Student: The target is the energy transducer TonB from Erythrobacter sp. EC-HK427. The site combines an exposed strand edge, a hydrophobic helix face and acidic loops. How can a nanobody satisfy backbone hydrogen bonds, greasy surface and charge at once?

Target: MASPLDTQSLATRIIGSYPSQAMRAGQEGTVGVQVTISTTGSVTRCVVTSSSGYPILDAAACDVMERHAVFAPARNRAGDPVEGLFSTSVTYALD

Starting nanobody: EVQLVESGGGLVQPGGSLRLSCAASGVTFSNYYVGWFRQAPGKGREFVATHRRSRYGDRTNYADSVKGRFTISRDNAGNSVYLQMNSLRAEDTAVYYCLFTERSGGRATLTNPYWGQGTQVTVSS

Predicted structure:
Amino acid sequence: MASPLDTQSLATRIIGSYPSQAMRAGQEGTVGVQVTISTTGSVTRCVVTSSSGYPILDAAACDVMERHAVFAPARNRAGDPVEGLFSTSVTYALD
Amino acid sequence: EVQLVESGGGLVQPGGSLRLSCAASGVTFSNYYVGWFRQAPGKGREFVATHRRSRYGDRTNYADSVKGRFTISRDNAGNSVYLQMNSLRAEDTAVYYCLFTERSGGRATLTNPYWGQGTQVTVSS
Repeated sequence: MASPLDTQSLATRIIGSYPSQAMRAGQEGTVGVQVTISTTGSVTRCVVTSSSGYPILDAAACDVMERHAVFAPARNRAGDPVEGLFSTSVTYALD
Repeated sequence: EVQLVESGGGLVQPGGSLRLSCAASGVTFSNYYVGWFRQAPGKGREFVATHRRSRYGDRTNYADSVKGRFTISRDNAGNSVYLQMNSLRAEDTAVYYCLFTERSGGRATLTNPYWGQGTQVTVSS
């Protein structure tokens, strides 16, 4: 099973991913995503599994995961790295 | 461990009303972002309504398709969230899931939400 690495760096990048247009419009919500993780631990695909109701937030969540998330790759029974999936959520909320 | 139990779903005629409830256990309520999502057959799970606390008061958001018909509320003593659904329409037919997720002090966070098992709402003419 793939697992996230360097989660403090990713957390910083996620803070920066909140689109300015969405903040000005008061838009907030939770985006559920599923990412495909390559054998080297990089994200090669991101799909929205649970929409926030705002396409700009949905896109921002997948963009930040694709650009900045790094994983330990999934491994088969022999210990070889294989393509894997990881599901998580990004929550955008103003205060 | 956090557990969420939804109730209140059922079969109702168009124009009718239902009230959904979600009781949470194993959680400290104060910083949770809470909400309702729904999933119709063959479609993705979509936002319906959310509620959170802020230092300026409580904030609610609704999907455009439910504004004016649905109301989210939450028990002041803690661990329940409700969805009052009025003027129900056939397109409201879905499995409804409650969500609780902790948010950090930042404006955007990676979260691992807790989901209920779902309660079926069927609006049949």

Tutor: In the starting model, the binder's CDR3 pairs with the target strand from Ser89 to Ala93, its framework meets Ser50 to Gly53, and its arginines reach the target's Glu28 and Asp95. Numbering is sequential along each chain, not an antibody scheme. All structures and outcomes here are computed, with no experiment behind them.

Student: The first step is R52K. The binder's Arg52 in CDR2 forms salt bridges with Glu28 and Asp95, packs on Ala93 and hydrogen-bonds to the Leu94 backbone. Does the mutation reduce the predicted hold?

Tutor: Yes, greatly, and no reliable pose emerges. Lysine keeps the charge but probably cannot reach several partners at once as arginine's broad guanidinium group does.

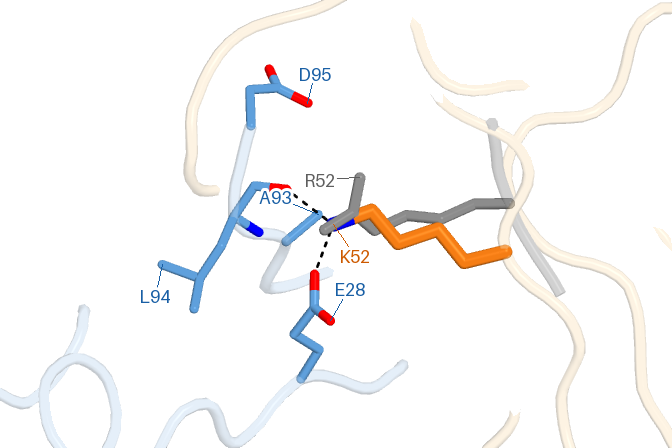
R52K near the target's Glu28, Ala93, Leu94 and Asp95, with the old side chain gray, the new one orange and target residues blue. The close-ups each come from a single predicted structure, whose polar contacts are dashed; a bond that most other predictions lack is treated as absent in the text.

Student: The binder's Tyr33 in CDR1 hydrogen-bonds to the Gly29 backbone and rests against Gly29 and Thr91. Would Y33I be predicted to bind better or worse?

Tutor: Better, so it becomes the working design. Ile33 only grazes Thr91 and Ala93. The contacts don't explain the gain, though a smaller residue may let its neighbors settle.

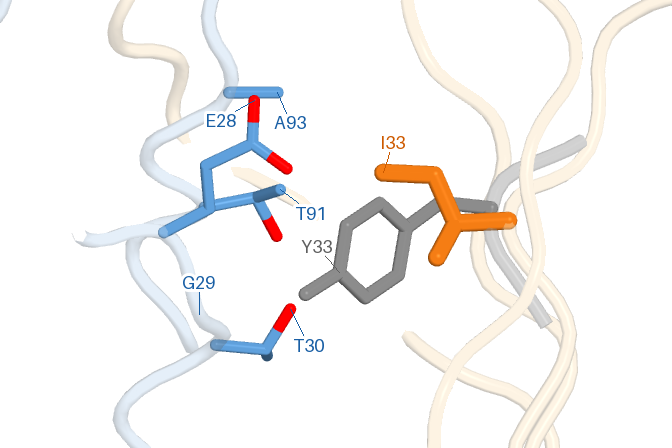
Y33I near the target's Gly29, Thr91 and Ala93.

Student: The binder's Arg107 in CDR3 lies against Tyr18 and pairs backbones with Ala93. Does R107T leave the target more firmly bound in the model?

Tutor: No, far less firmly, with no dependable pose. Threonine may be too short to reach the target surface around Tyr18.

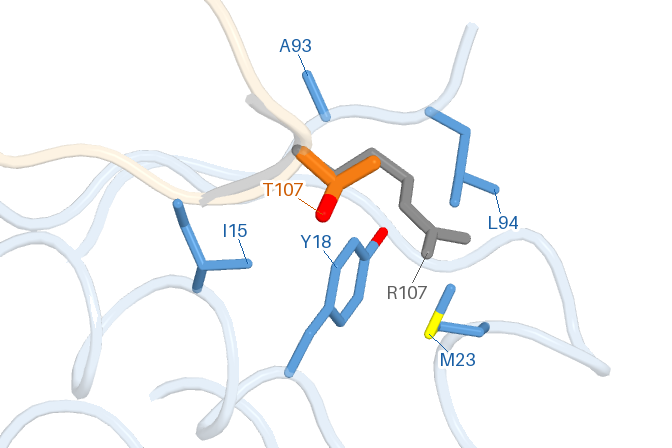
R107T near the target's Ile15, Tyr18 and Ala93.

Student: The binder's Arg59 in CDR2 forms a salt bridge with Glu28. Does R59L make the binder less effective in the prediction?

Tutor: Yes, much less, and its placement becomes uncertain. Leucine offers the carboxylate neither charge nor hydrogen bonds, which is the likely cost.

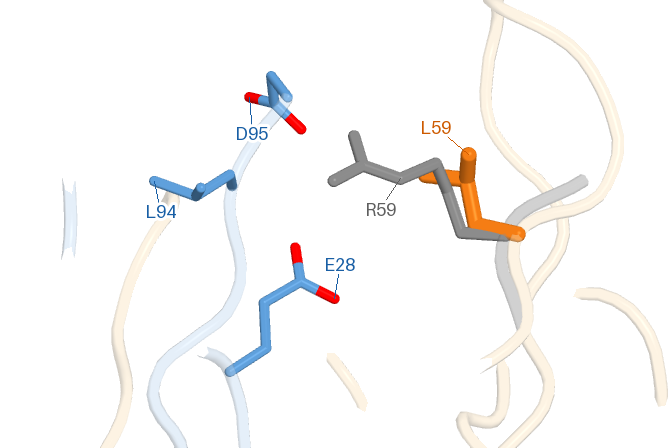
R59L laid onto the earlier design's pose, near the target's Glu28, Leu94 and Asp95.

Student: The binder's Arg103 in CDR3 packs on Ala93 and forms a salt bridge with Asp95. Say we introduce R103E: predicted gain, loss or no real change?

Tutor: A large loss. Glu103 makes no lasting target contact, and its negative charge plausibly repels Asp95.

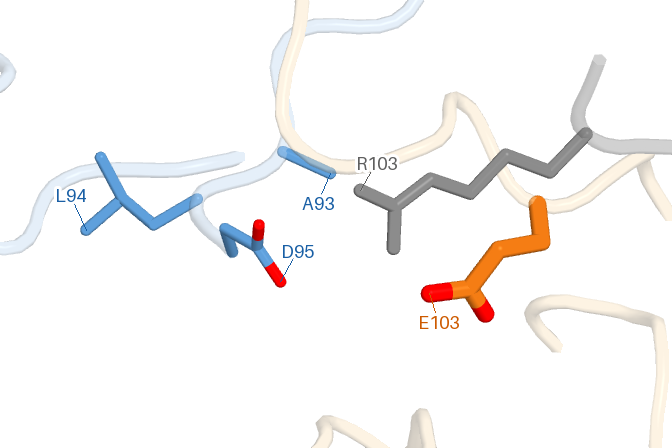
R103E near the target's Ala93, Leu94 and Asp95.

Student: Does R107V, replacing the arginine that meets Tyr18 and the Ala93 backbone, reduce the modelled hold?

Tutor: Yes, sharply, leaving no trustworthy pose. Valine and threonine differ in polarity but are both short and branched, so shape seems to be the problem.

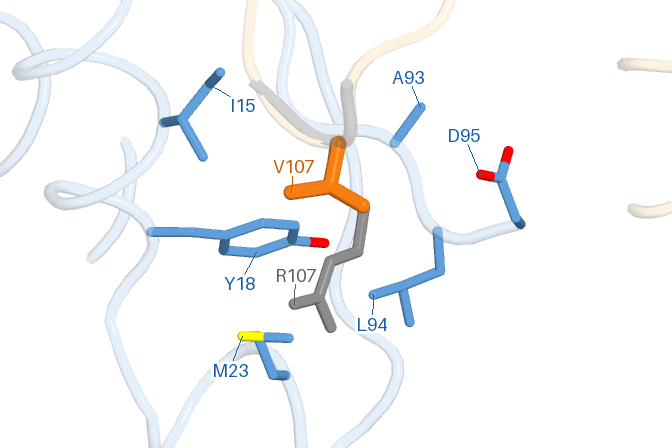
R107V near the target's Ile15, Tyr18 and Ala93.

Student: R103L replaces the arginine touching Ala93 and Asp95. Is predicted binding better or worse?

Tutor: Neither; about the same, so the working design stays. Leu103 just brushes Thr91 and Ala93. The salt bridge looks dispensable, suggesting that glutamate's trouble is its own charge.

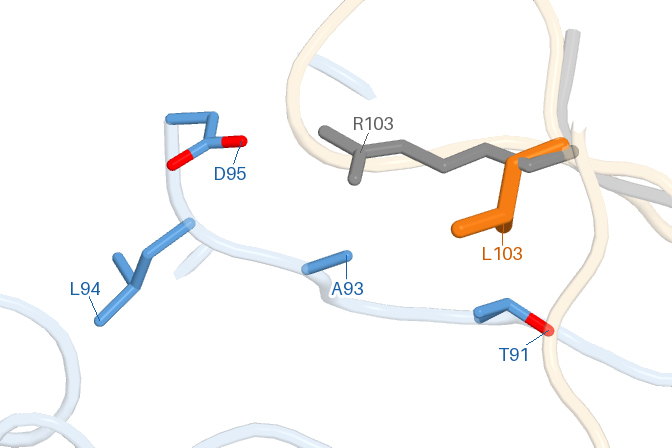
R103L near the target's Thr91, Ala93 and Asp95.

Student: And does R103N, at that same contact with Ala93 and Asp95, give firmer predicted binding?

Tutor: Yes, firmer, and it joins Y33I in the working design. Asn103 has no persistent target contact. Elsewhere, the binder's Asn61 gains a hydrogen bond to Glu28, and Arg107 shifts from Tyr18 to Ile15. The benefit is probably indirect, through how the binder sits.

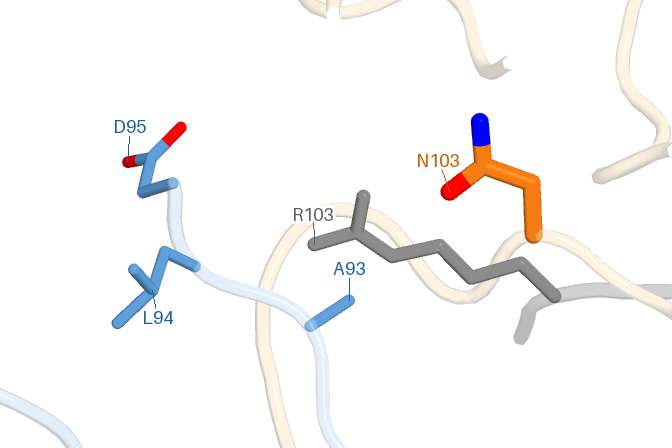
R103N near the target's Ala93, Leu94 and Asp95.

Student: The binder's Thr111 in CDR3 pairs backbones with Ser89, and both hydrogen-bonds to and packs on Thr91. Does T111V make it less effective in the model?

Tutor: Yes, far less. Val111 keeps the backbone pairing and packs on Ser89 and Thr91, but the hydrogen bond to Thr91 disappears, as does the binder's Tyr56 contact with Asp95. Valine nearly matches threonine's shape, which points to the missing hydroxyl.

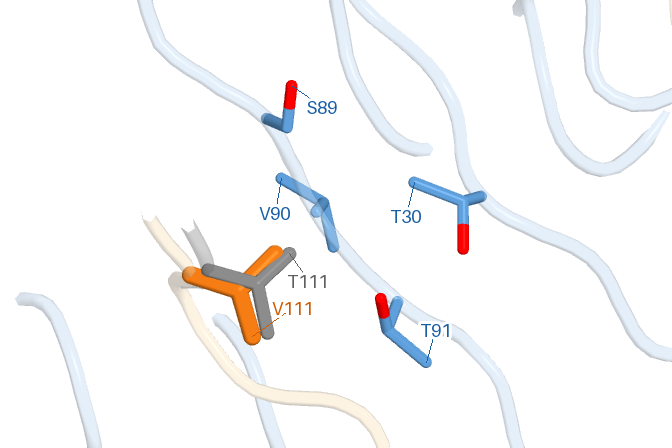
T111V near the target's Ser89, Val90 and Thr91.

Student: The binder's Gly106 in CDR3 only skims Ala93, Leu94 and Asp95. With G106W, is a gain, a loss or no real change expected?

Tutor: A large loss, with no convincing pose. The bulky, rigid indole may crowd the target or distort the loop.

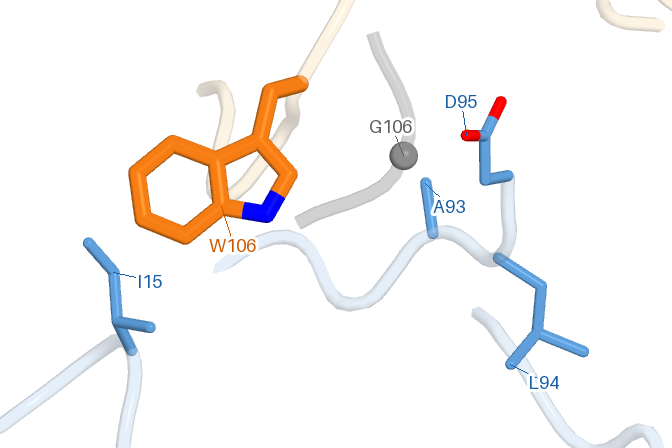
G106W laid onto the earlier design's pose, near the target's Ile15, Ala93, Leu94 and Asp95.

Student: Does T111P, replacing the threonine bonded to Ser89 and Thr91, reduce the predicted hold?

Tutor: Yes, severely, and the complex is left undefined. Proline lacks both the hydroxyl and a backbone NH, so it probably disrupts the strand pairing.

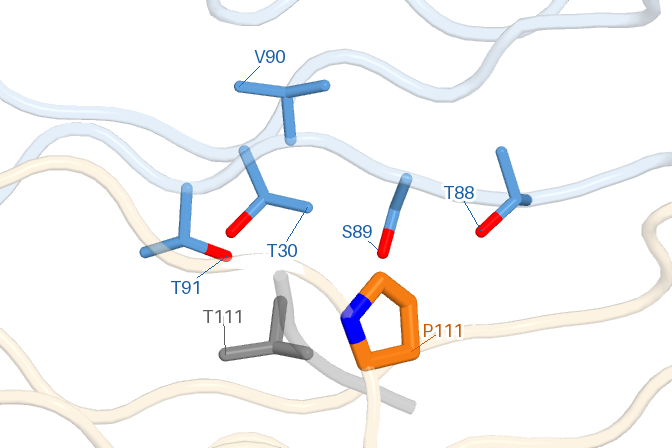
T111P near the target's Ser89, Val90 and Thr91.

Student: The binder's Arg52 now contacts Glu28, Ala93 and the Leu94 backbone. Would R52M be expected to bind better or worse?

Tutor: Far worse, without a reliable pose. Methionine offers length and lysine offers charge, yet neither suffices, which suggests that the guanidinium itself matters.

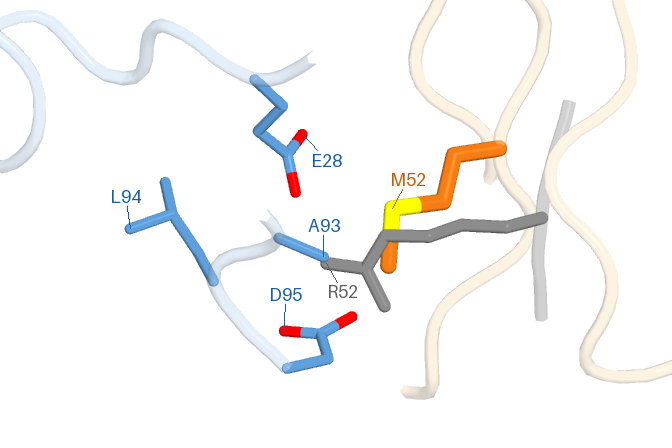
R52M near the target's Glu28, Ala93 and Leu94.

Student: Does G106M, at the glycine skimming Ala93 to Asp95, bind more firmly in the model?

Tutor: No, about as firmly, so it isn't kept. Met106 packs on Ile15, while the binder's Arg107 moves from Ile15 to Tyr18 and Met23, and its Leu110 loses Thr88. A flexible chain apparently fits, but the gains and losses may cancel.

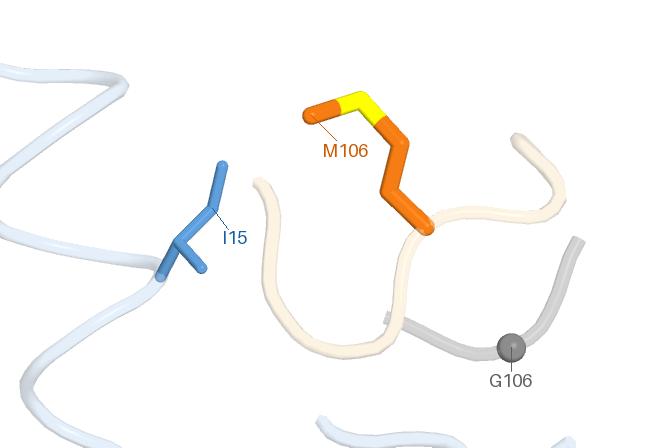
G106M near the target's Ile15, with the old binder laid onto the new pose.

Student: Does G106A, at that same lightly touching glycine, make the binder less effective in the prediction?

Tutor: No, about equally effective, and glycine stays. Ala106 grazes Ala93, and Arg107 adds contact with Tyr18. The position seems to accept modest side chains without rewarding them.

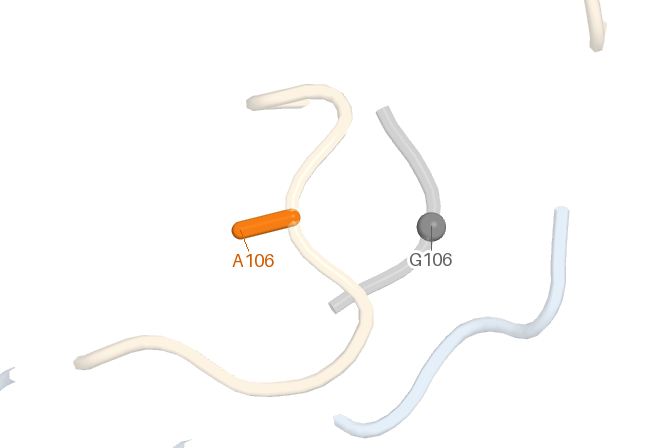
G106A with the old binder laid onto the new pose, and no target residue close enough to draw.

Student: The binder's Tyr56 in CDR2 rests against Asp95. Say we introduce Y56W: predicted gain, loss or no real change?

Tutor: A loss. Trp56 hardly reaches Asp95, and the binder's Leu110 loses Thr88. The larger ring may fit less well and shift the binder.

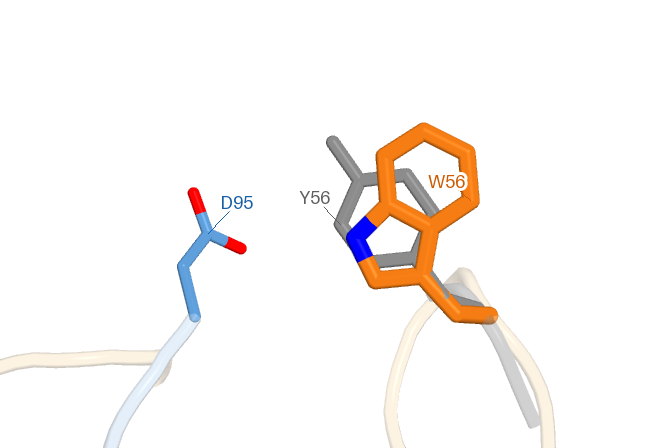
Y56W near the target's Asp95.

Student: The binder's Arg107 now packs on Ile15 and still pairs with Ala93. With Asn103 present, does R107T reduce the modelled hold?

Tutor: Yes, though less drastically than before. Thr107 keeps the backbone bond to Ala93, and the binder's Gly106 adds another, but the Ile15 packing goes. Backbone bonds apparently cannot replace a long side chain's reach.

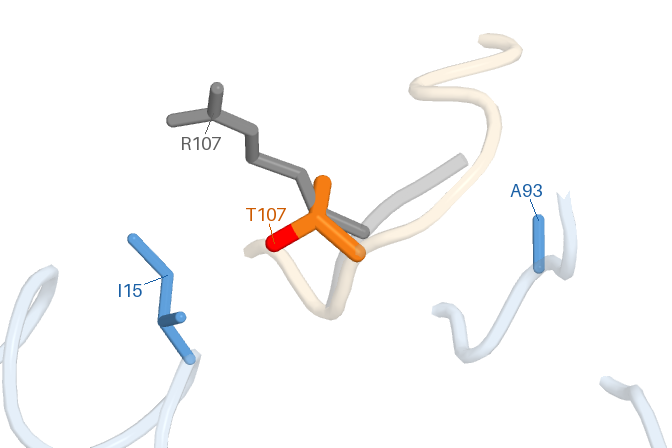
R107T near the target's Ile15 and Ala93.

Student: Would T111I, replacing the threonine that engages Ser89 and Thr91, be predicted to bind better or worse?

Tutor: Far worse, with no dependable pose. Like valine, isoleucine lacks the hydroxyl, and its extra bulk may also crowd the strand.

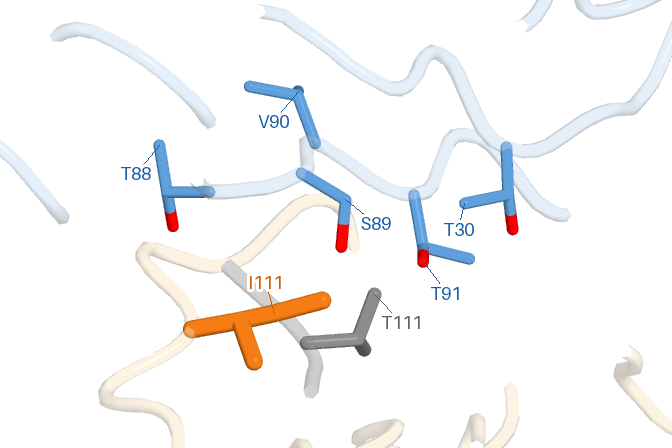
T111I near the target's Ser89, Val90 and Thr91.

Student: Does T111N, a polar mutation at that contact with Ser89 and Thr91, give firmer predicted binding?

Tutor: No, far weaker, and the pose is again uncertain. Asparagine can hydrogen-bond, but probably not with threonine's geometry, and it favors strands less.

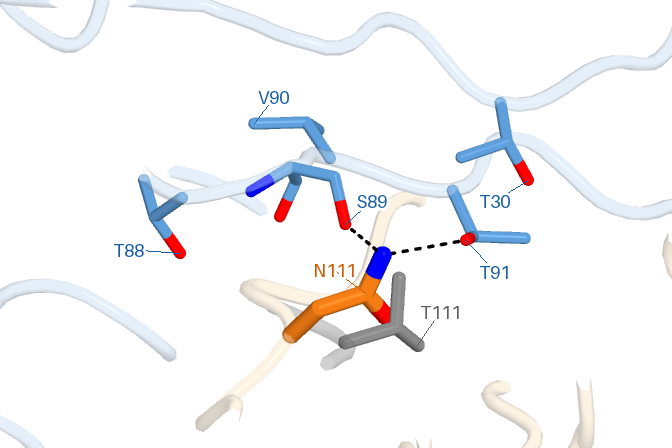
T111N near the target's Ser89, Val90 and Thr91.

Student: Which design comes out best overall?

Tutor: Y33I+R103N. It is predicted to bind far better than the start, though its interface is modelled with only moderate confidence.

Final nanobody: EVQLVESGGGLVQPGGSLRLSCAASGVTFSNYIVGWFRQAPGKGREFVATHRRSRYGDRTNYADSVKGRFTISRDNAGNSVYLQMNSLRAEDTAVYYCLFTENSGGRATLTNPYWGQGTQVTVSS

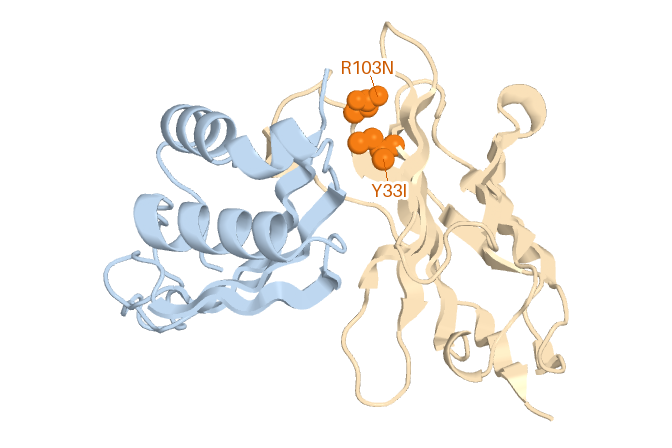
The whole final complex, with the target pale blue, the binder pale orange and side chains that differ from the start as orange spheres.

Student: So what does this target want from a binder?

Tutor: The predictions favor a CDR3 that pairs its backbone with the target's Ser89, Thr91 and Ala93, with threonine at binder position 111 hydrogen-bonding to Thr91. They favor arginines at 52 and 59 facing the target's Glu28, a long side chain such as arginine at 107 reaching Ile15 or Tyr18, and tyrosine at 56 against Asp95. The binder's Ala108 and Leu110 cover Ile14, and its Arg45 and Phe47 pair with Ser51, though no step tests these.

At binder positions 33 and 103, the smaller isoleucine and asparagine are favored despite making little contact. The predictions argue against negative charge at 103, tryptophan at 56 or 106, short branched residues at 107, and giving up Arg52, Arg59 or Thr111, where even close substitutes at 52 and 111 fare poorly.